Researcher: The target is the phosphatase-like domain of a beta-lactamase hydrolase-like protein from Rhodobacterales, and the binder is a nanobody.

Target sequence: MEIRRITPDYAVTPQIAPDDVPVIAEQGFRTVICNRPDAEIPTELSAQVIRAAVESAGLRFVENPVTHSTMTPERIAAQAAAMAEAPVLAYCASGTRSSVLWALMQAGRMKTDEILAATARGRL

Starting nanobody: QVQLVESGGGMVQPGGSLRLSCAASGFTSSISLESWVRRAPGKGPEWVSDISSVHGPTYYADSVKGRFTISRDNAKNTLYLQMNSLKPEDTALYYCVKMEFFEDGFIRSWGQGTQVTVSS

Computed backbone of the complex, before any changes:
């Protein structure tokens, strides 16, 4: 599991497994967001399976699936709403979609060069 | 790779209006953050306005709020800046900047710029 921090309150990672959840909880995350549609996920790692593990650890779980063609204003707003219980860990296949959602959340709030600097920290 | 070509600059008297365009061609992404950036003589770059290809809040620098409007035509893949009530301090080289997101990264592209000159 490779956690990449974009800000103190928002981090991204590739696909997680139920066994990753104790480490996620120990690192102080309060919300886990699944940005990966179930259609691209093996059944043993489905959002429902991960939700069960996350909620059993006392953390909040949010489903906000996106592809590159479905990053709508509604999905961006849903990602932003999850920040109410930060720190947030968001995942998809590689973490890239979760990073892009964060960048789009900053539209109107942050200059583009500041957005690039933040997302670069999360893309090693 | 995206190619960006700005147009619409020119000379105008104070109080006048101009509309800048930035046409994008080549391979493009459906997900982008797009900006107008200006550089006045002897100054560094100033981010004037930002918009995303996905609907959301737009950004305007305080110096242009209420006078400038950013917009996009998705069908033409063209970014616009409507500039009203122009002032001499708006004189600058105006660039469009496009940050495009792909599955495995991003590309940032700059145009060559279009000159806006506001003088009496």
């Amino acid at each position: 599991m490779e956690i990449r921090r974009i800000t103190p309150d928002y981090a991204v990672t590739p696909q997680i497994a139920p066994d990753d959840v104790p480490v996620i909880a120990e690192q102080g995350f309060r919300t886990v967001i699944c940005n990966r549609p179930d259609a691209e996920i093996p059944t043993e790692l489905s959002a429902q399976v991960i939700r069960a593990a996350v909620e059993s650890a006392g953390l909040r779980f949010v489903e906000n699936p996106v592809t590159h063609s479905t990053m709508t204003p509604e999905r961006i707003a849903a990602q932003a709403a999850a920040m109410a219980e930060a720190p947030v860990l968001a995942y998809c296949a590689s973490g890239t979609r979760s990073s892009v959602l964060w960048a789009l959340m900053q539209a109107g709030r942050m200059k583009t060069d500041e957005i690039l600097a933040a997302t670069a920290r999360g893309r090693l | 790779q995206v190619q960006l070509v700005e147009s619409g600059g020119g000379m105008v008297q104070p109080g006048g209006s101009l509309r800048l365009s930035c046409a994008a061609s080549g391979f493009t992404s459906s997900i982008s953050l797009e900006s107008w950036v200006r550089r006045a003589p002897g100054k560094g770059p100033e981010w004037v306005s930002d918009i995303s290809s996905v609907h959301g809040p737009t950004y305007y620098a305080d110096s242009v709020k209420g006078r400038f409007t950013i917009s996009r035509d998705n069908a033409k893949n063209t970014l616009y800046l409507q500039m009203n009530s122009l002032k001499p301090e708006d004189t600058a080289l105006y660039y469009c900047v496009k940050m495009e997101f792909f599955e495995d990264g991003f590309i940032r592209s700059w145009g060559q710029g279009t000159q806006v000159t506001v003088s009496s």

Where is the site?

Modeller: It spans target helices and loops, with nonpolar residues such as Pro73, Val100, Leu104 and Leu116 alongside polar His68, Thr112 and Asp113. All structures and outcomes here are computed, not measured. Numbering is sequential along each chain, without an antibody scheme.

Researcher: How does a nanobody with glutamine in place of Pro57 and tyrosine in place of Glu103 stack up against the start?

Modeller: Behind it in predicted binding. Pro57 in CDR2 grazes target Ala107 and Gly108, while Glu103 in CDR3 rests against target His68. The variant has no reliable pose, and neither mutation can be blamed alone.

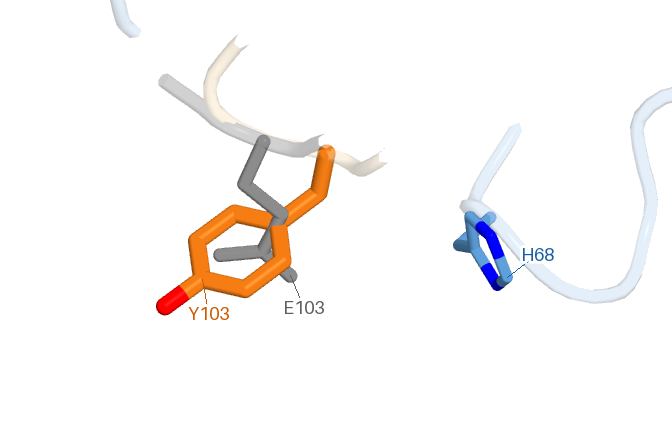
Tyrosine in place of Glu103 near target His68, with the old side chain gray, the new one orange and target residues blue. In every panel, a dashed line is a polar contact in that particular model; some don't hold up in repeat predictions, and the text doesn't count them.

Researcher: Is threonine in place of Pro57, with aspartate in place of Glu103, an improvement or a regression?

Modeller: A predicted regression. Aspartate keeps the charge but is shorter, so it might reach target His68 less easily. That is tentative, given the second mutation and an uncertain pose.

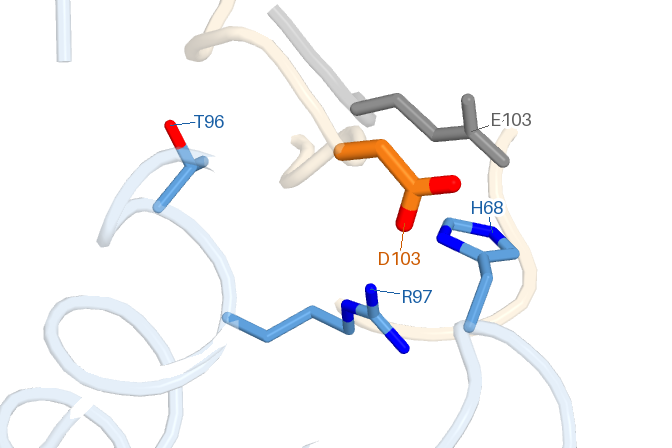
Aspartate in place of Glu103, with target His68, Thr96 and Arg97.

Researcher: How is binding affected by threonine in place of Ser52 and tryptophan in place of Phe101?

Modeller: Negatively, in the prediction. Ser52 in CDR2 has no consistent target contact, but Phe101 in CDR3 lies against target Val100 and Ala103. A larger ring may fit that helix poorly, though there is no dependable pose and the mutations are not separated.

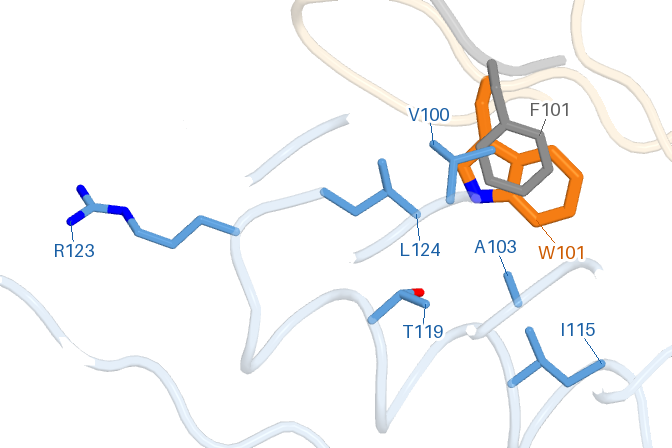
Tryptophan in place of Phe101, with target residues including Val100, Ala103 and Leu124.

Researcher: Would valine in place of Leu33 be a gain or a loss?

Modeller: A predicted loss. Leu33 in CDR1 meets target Leu104 and Ile115. Valine may be too short to reach this hydrophobic pair, although its placement is unresolved.

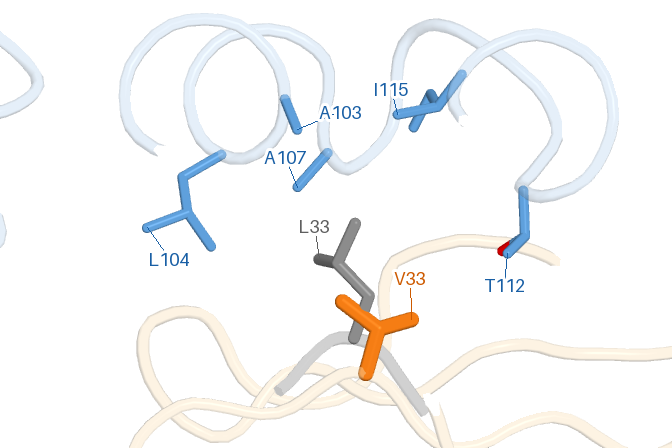
Valine in place of Leu33, with target residues including Leu104 and Ile115.

Researcher: Is binding gained or reduced with histidine in place of Val54?

Modeller: Reduced, as modelled. Val54 in CDR2 nestles against target Thr72, Pro73 and Ile76. A larger, polar ring plausibly suits this mostly nonpolar patch less well, but its contacts cannot be assigned with confidence.

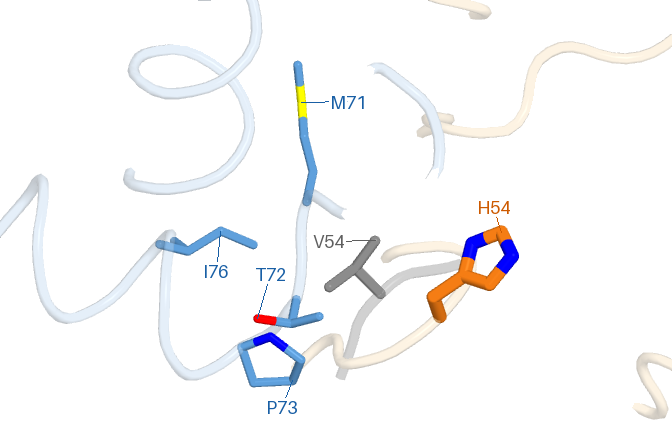
Histidine in place of Val54, overlaid on the baseline pose, with target Met71, Thr72, Pro73 and Ile76.

Researcher: How does tryptophan in place of Val54, with methionine in place of Phe101, compare with the baseline?

Modeller: It falls behind in predicted binding, so the start remains the baseline. One mutation adds bulk by target Pro73, and the other removes an aromatic ring by target Val100. Either could hurt, and no trustworthy pose distinguishes them.

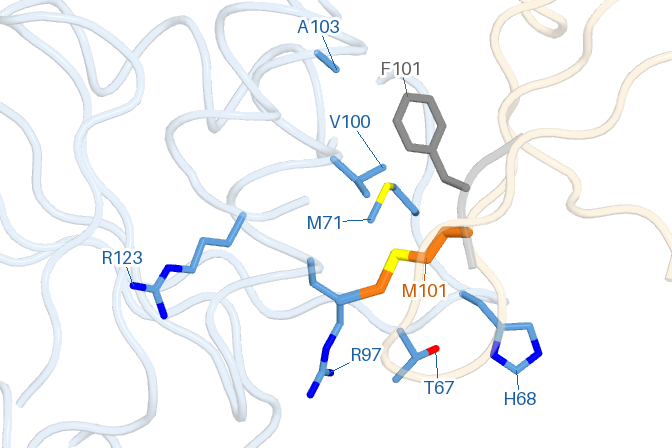
Methionine in place of Phe101, with target residues including His68, Val100 and Ala103.

Researcher: Is threonine in place of both His55 and Met99 an improvement or a regression?

Modeller: A large predicted improvement, and both carry forward. In CDR2, His55 touches target Pro73, while Thr55 also reaches Ile76. In CDR3, Thr99 keeps methionine's contact with target Leu116 but leaves Thr112.

Target Thr112 now meets nanobody Leu33 and Asp50, the latter hydrogen-bonding to its backbone, and loses its hydrogen bond with nanobody Ser35. Nanobody Leu33 and Arg108 also part from target Leu104 and Leu116, respectively. Smaller side chains may let the surfaces settle differently, but neither mutation earns the credit alone.

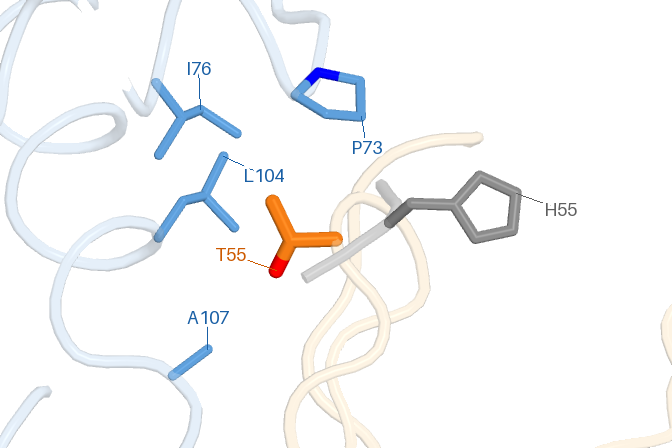
Threonine in place of His55, with target Pro73, Ile76, Leu104 and Ala107.

Researcher: How is binding affected by leucine in place of Ile31?

Modeller: Positively, by prediction, and it joins the baseline. This CDR1 position keeps target His68 and Met71 and adds Leu104. Leucine branches farther from the backbone, which may fit better here. The Leu104 contact comes and goes between models, so it is an incomplete explanation.

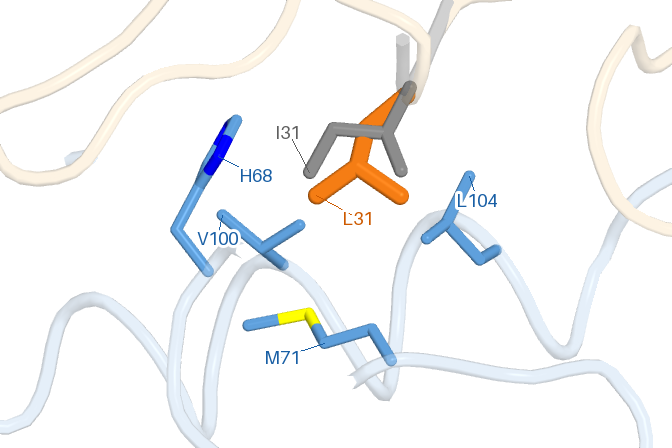
Leucine in place of Ile31, with target His68, Met71, Val100 and Leu104.

Researcher: Would alanine in place of Pro57 be a gain or a loss?

Modeller: A large predicted gain, and it is kept. Both residues touch target Ala107. Elsewhere, nanobody Tyr59 picks up target Arg109, while framework Trp47 loses target Thr112 and Asp113. Removing proline's ring may let CDR2 relax against the target loop.

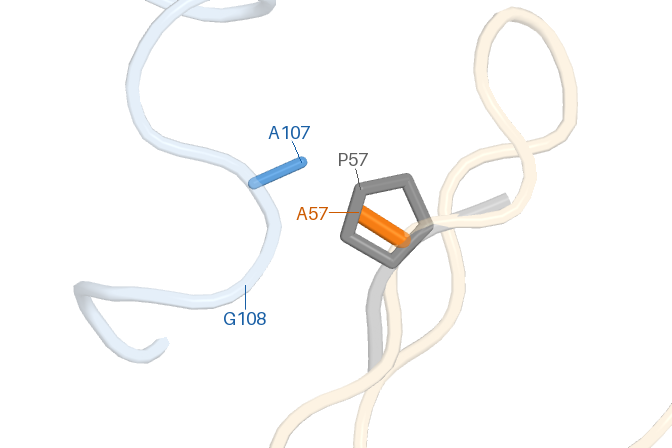
Alanine in place of Pro57, with target Ala107 and Gly108.

Researcher: Is binding gained or reduced with tyrosine in place of Ser35?

Modeller: Sharply reduced, as computed. Ser35 now only brushes target Thr112, whereas tyrosine presses against it and hydrogen-bonds to target Asp113. Nanobody Leu33 gains target Ile115, but nanobody Arg108 loses target Leu116. The ring may crowd this spot at a cost that the hydrogen bond cannot repay.

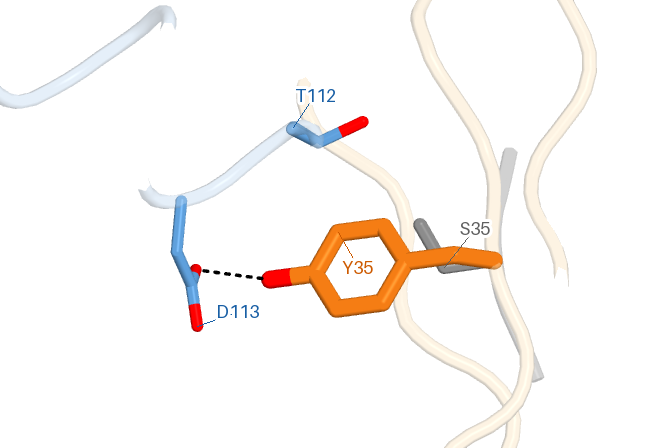
Tyrosine in place of Ser35, with target Thr112 and Asp113.

Researcher: How does isoleucine in place of Leu31, with leucine in place of Thr99, stack up?

Modeller: Behind the baseline in predicted binding. Ile31 adds target Leu104, and Leu99 adds target Thr112. Nanobody Trp47 and Val54 gain contacts too, but Phe101 loses target Ala103 and Leu104, and Tyr59 loses target Arg109. Those losses may outweigh the additions.

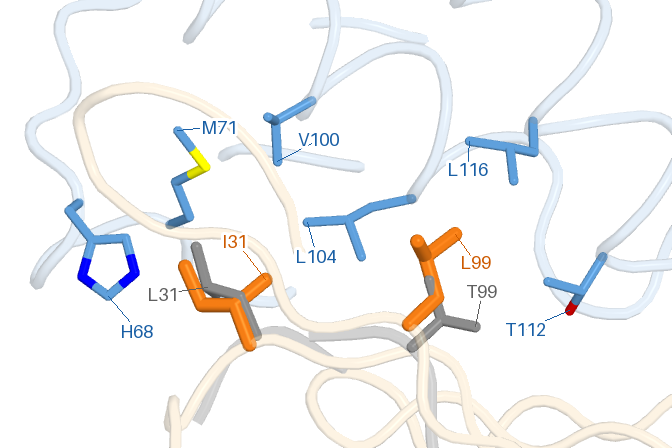
Isoleucine in place of Leu31 and leucine in place of Thr99, with target residues including His68, Leu104, Thr112 and Leu116.

Researcher: Is tyrosine in place of Arg108 an improvement or a regression?

Modeller: A modelled regression. Both CDR3 side chains lie against target Leu116, but only arginine forms a salt bridge with target Asp113. Losing that charge pair probably matters, even though nanobody Trp47 gains contacts there, including a hydrogen bond to the same aspartate.

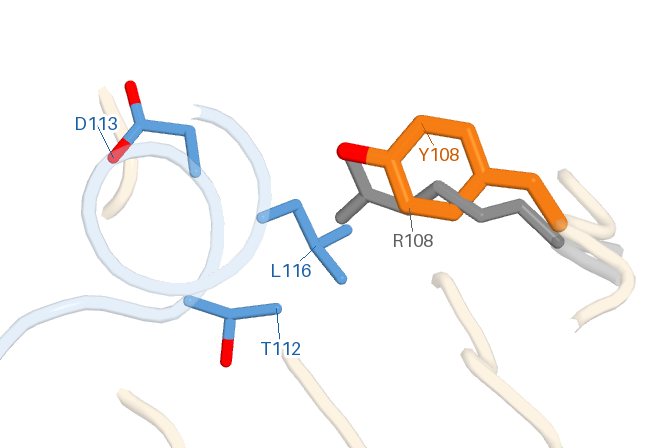
Tyrosine in place of Arg108, with target Thr112, Asp113 and Leu116.

Researcher: How is binding affected by leucine in place of Thr99 alone?

Modeller: Negatively, the prediction says. Leucine keeps target Leu116 and reaches Thr112, as methionine does. Despite added contacts from nanobody Leu33, Trp47 and Phe106, Phe101 loses target Leu116 and Leu124, and Tyr59 loses target Arg109. Bulk at position 99 seems to disturb packing elsewhere.

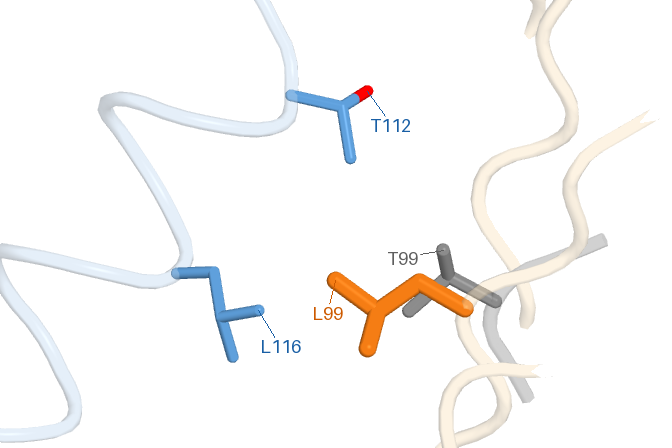
Leucine in place of Thr99, with target Thr112 and Leu116.

Researcher: Would tyrosine in place of Leu31 be a gain or a loss?

Modeller: A large predicted loss. Tyrosine keeps leucine's partners, adds target Ser69 and Leu104, and hydrogen-bonds to the target backbone from His68 through Met71. However, nanobody Phe101 loses its backbone hydrogen bond to target His68, and nanobody Tyr59 and Arg108 lose target Arg109 and Leu116, respectively. Accommodating the ring may shift the wider interface.

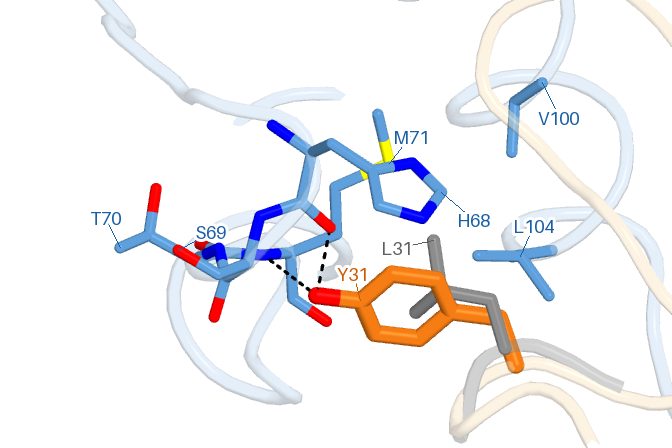
Tyrosine in place of Leu31, with target His68 through Met71, Val100 and Leu104.

Researcher: Is binding gained or reduced with asparagine in place of Thr58?

Modeller: Neither; predicted binding is about level, and Thr58 stays. Both residues merely skim target Gly108, so this CDR2 side chain probably contributes little. Nanobody Leu33 gains target Leu104 and Ile115 without evident benefit.

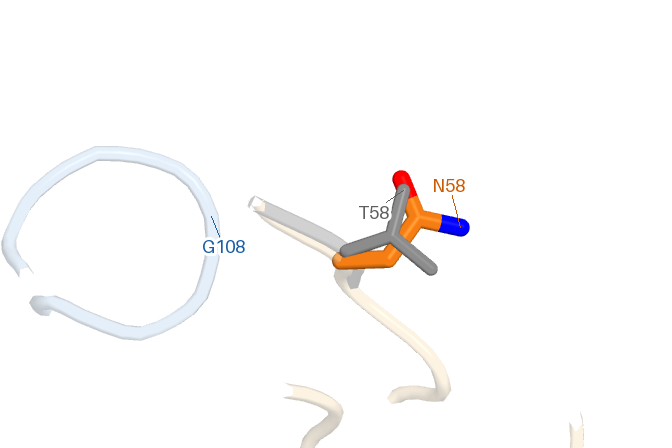
Asparagine in place of Thr58, with target Gly108.

Researcher: Which variant ranks best overall?

Modeller: The one with leucine in place of Ile31, threonine in place of His55 and Met99, and alanine in place of Pro57. Its predicted binding is far better than the start's, and its interface is confidently modelled.

Its sequence: QVQLVESGGGMVQPGGSLRLSCAASGFTSSLSLESWVRRAPGKGPEWVSDISSVTGATYYADSVKGRFTISRDNAKNTLYLQMNSLKPEDTALYYCVKTEFFEDGFIRSWGQGTQVTVSS

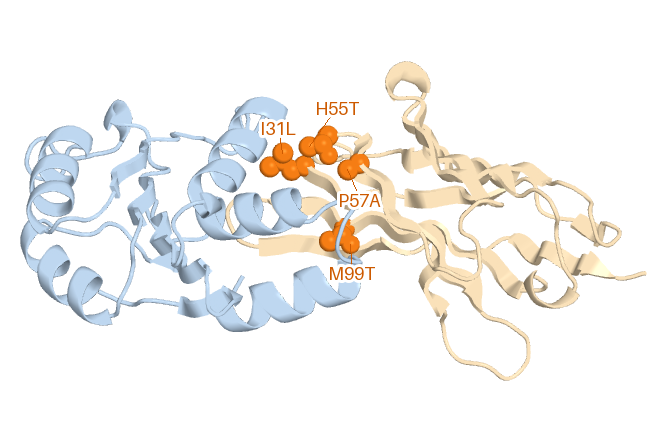
The final complex, with the target pale blue, the nanobody pale orange and side chains that differ from the start as orange spheres.

Researcher: What does this target want from a binder?

Modeller: The predictions favor nonpolar side chains of matched size: Leu31 against target His68 and Met71, Val54 against target Pro73 and Ile76, and leucine over valine at nanobody position 33. Phe101 spreads across target Val100, Ala103 and Leu104, and joins Phe106 on target Leu116 and Leu124. Small residues are favored at nanobody positions 57 and 99, and possibly 55, with Tyr59 lying along target Gly108 through Lys111.

For polar contacts, the best model pairs nanobody Ser29 with target His68, Asp50 with target Thr112, and positively charged Arg108 with target Asp113. The predictions disfavor trading that arginine for tyrosine, or putting bulky rings at nanobody positions 31, 35 and 54, even where a ring adds hydrogen bonds.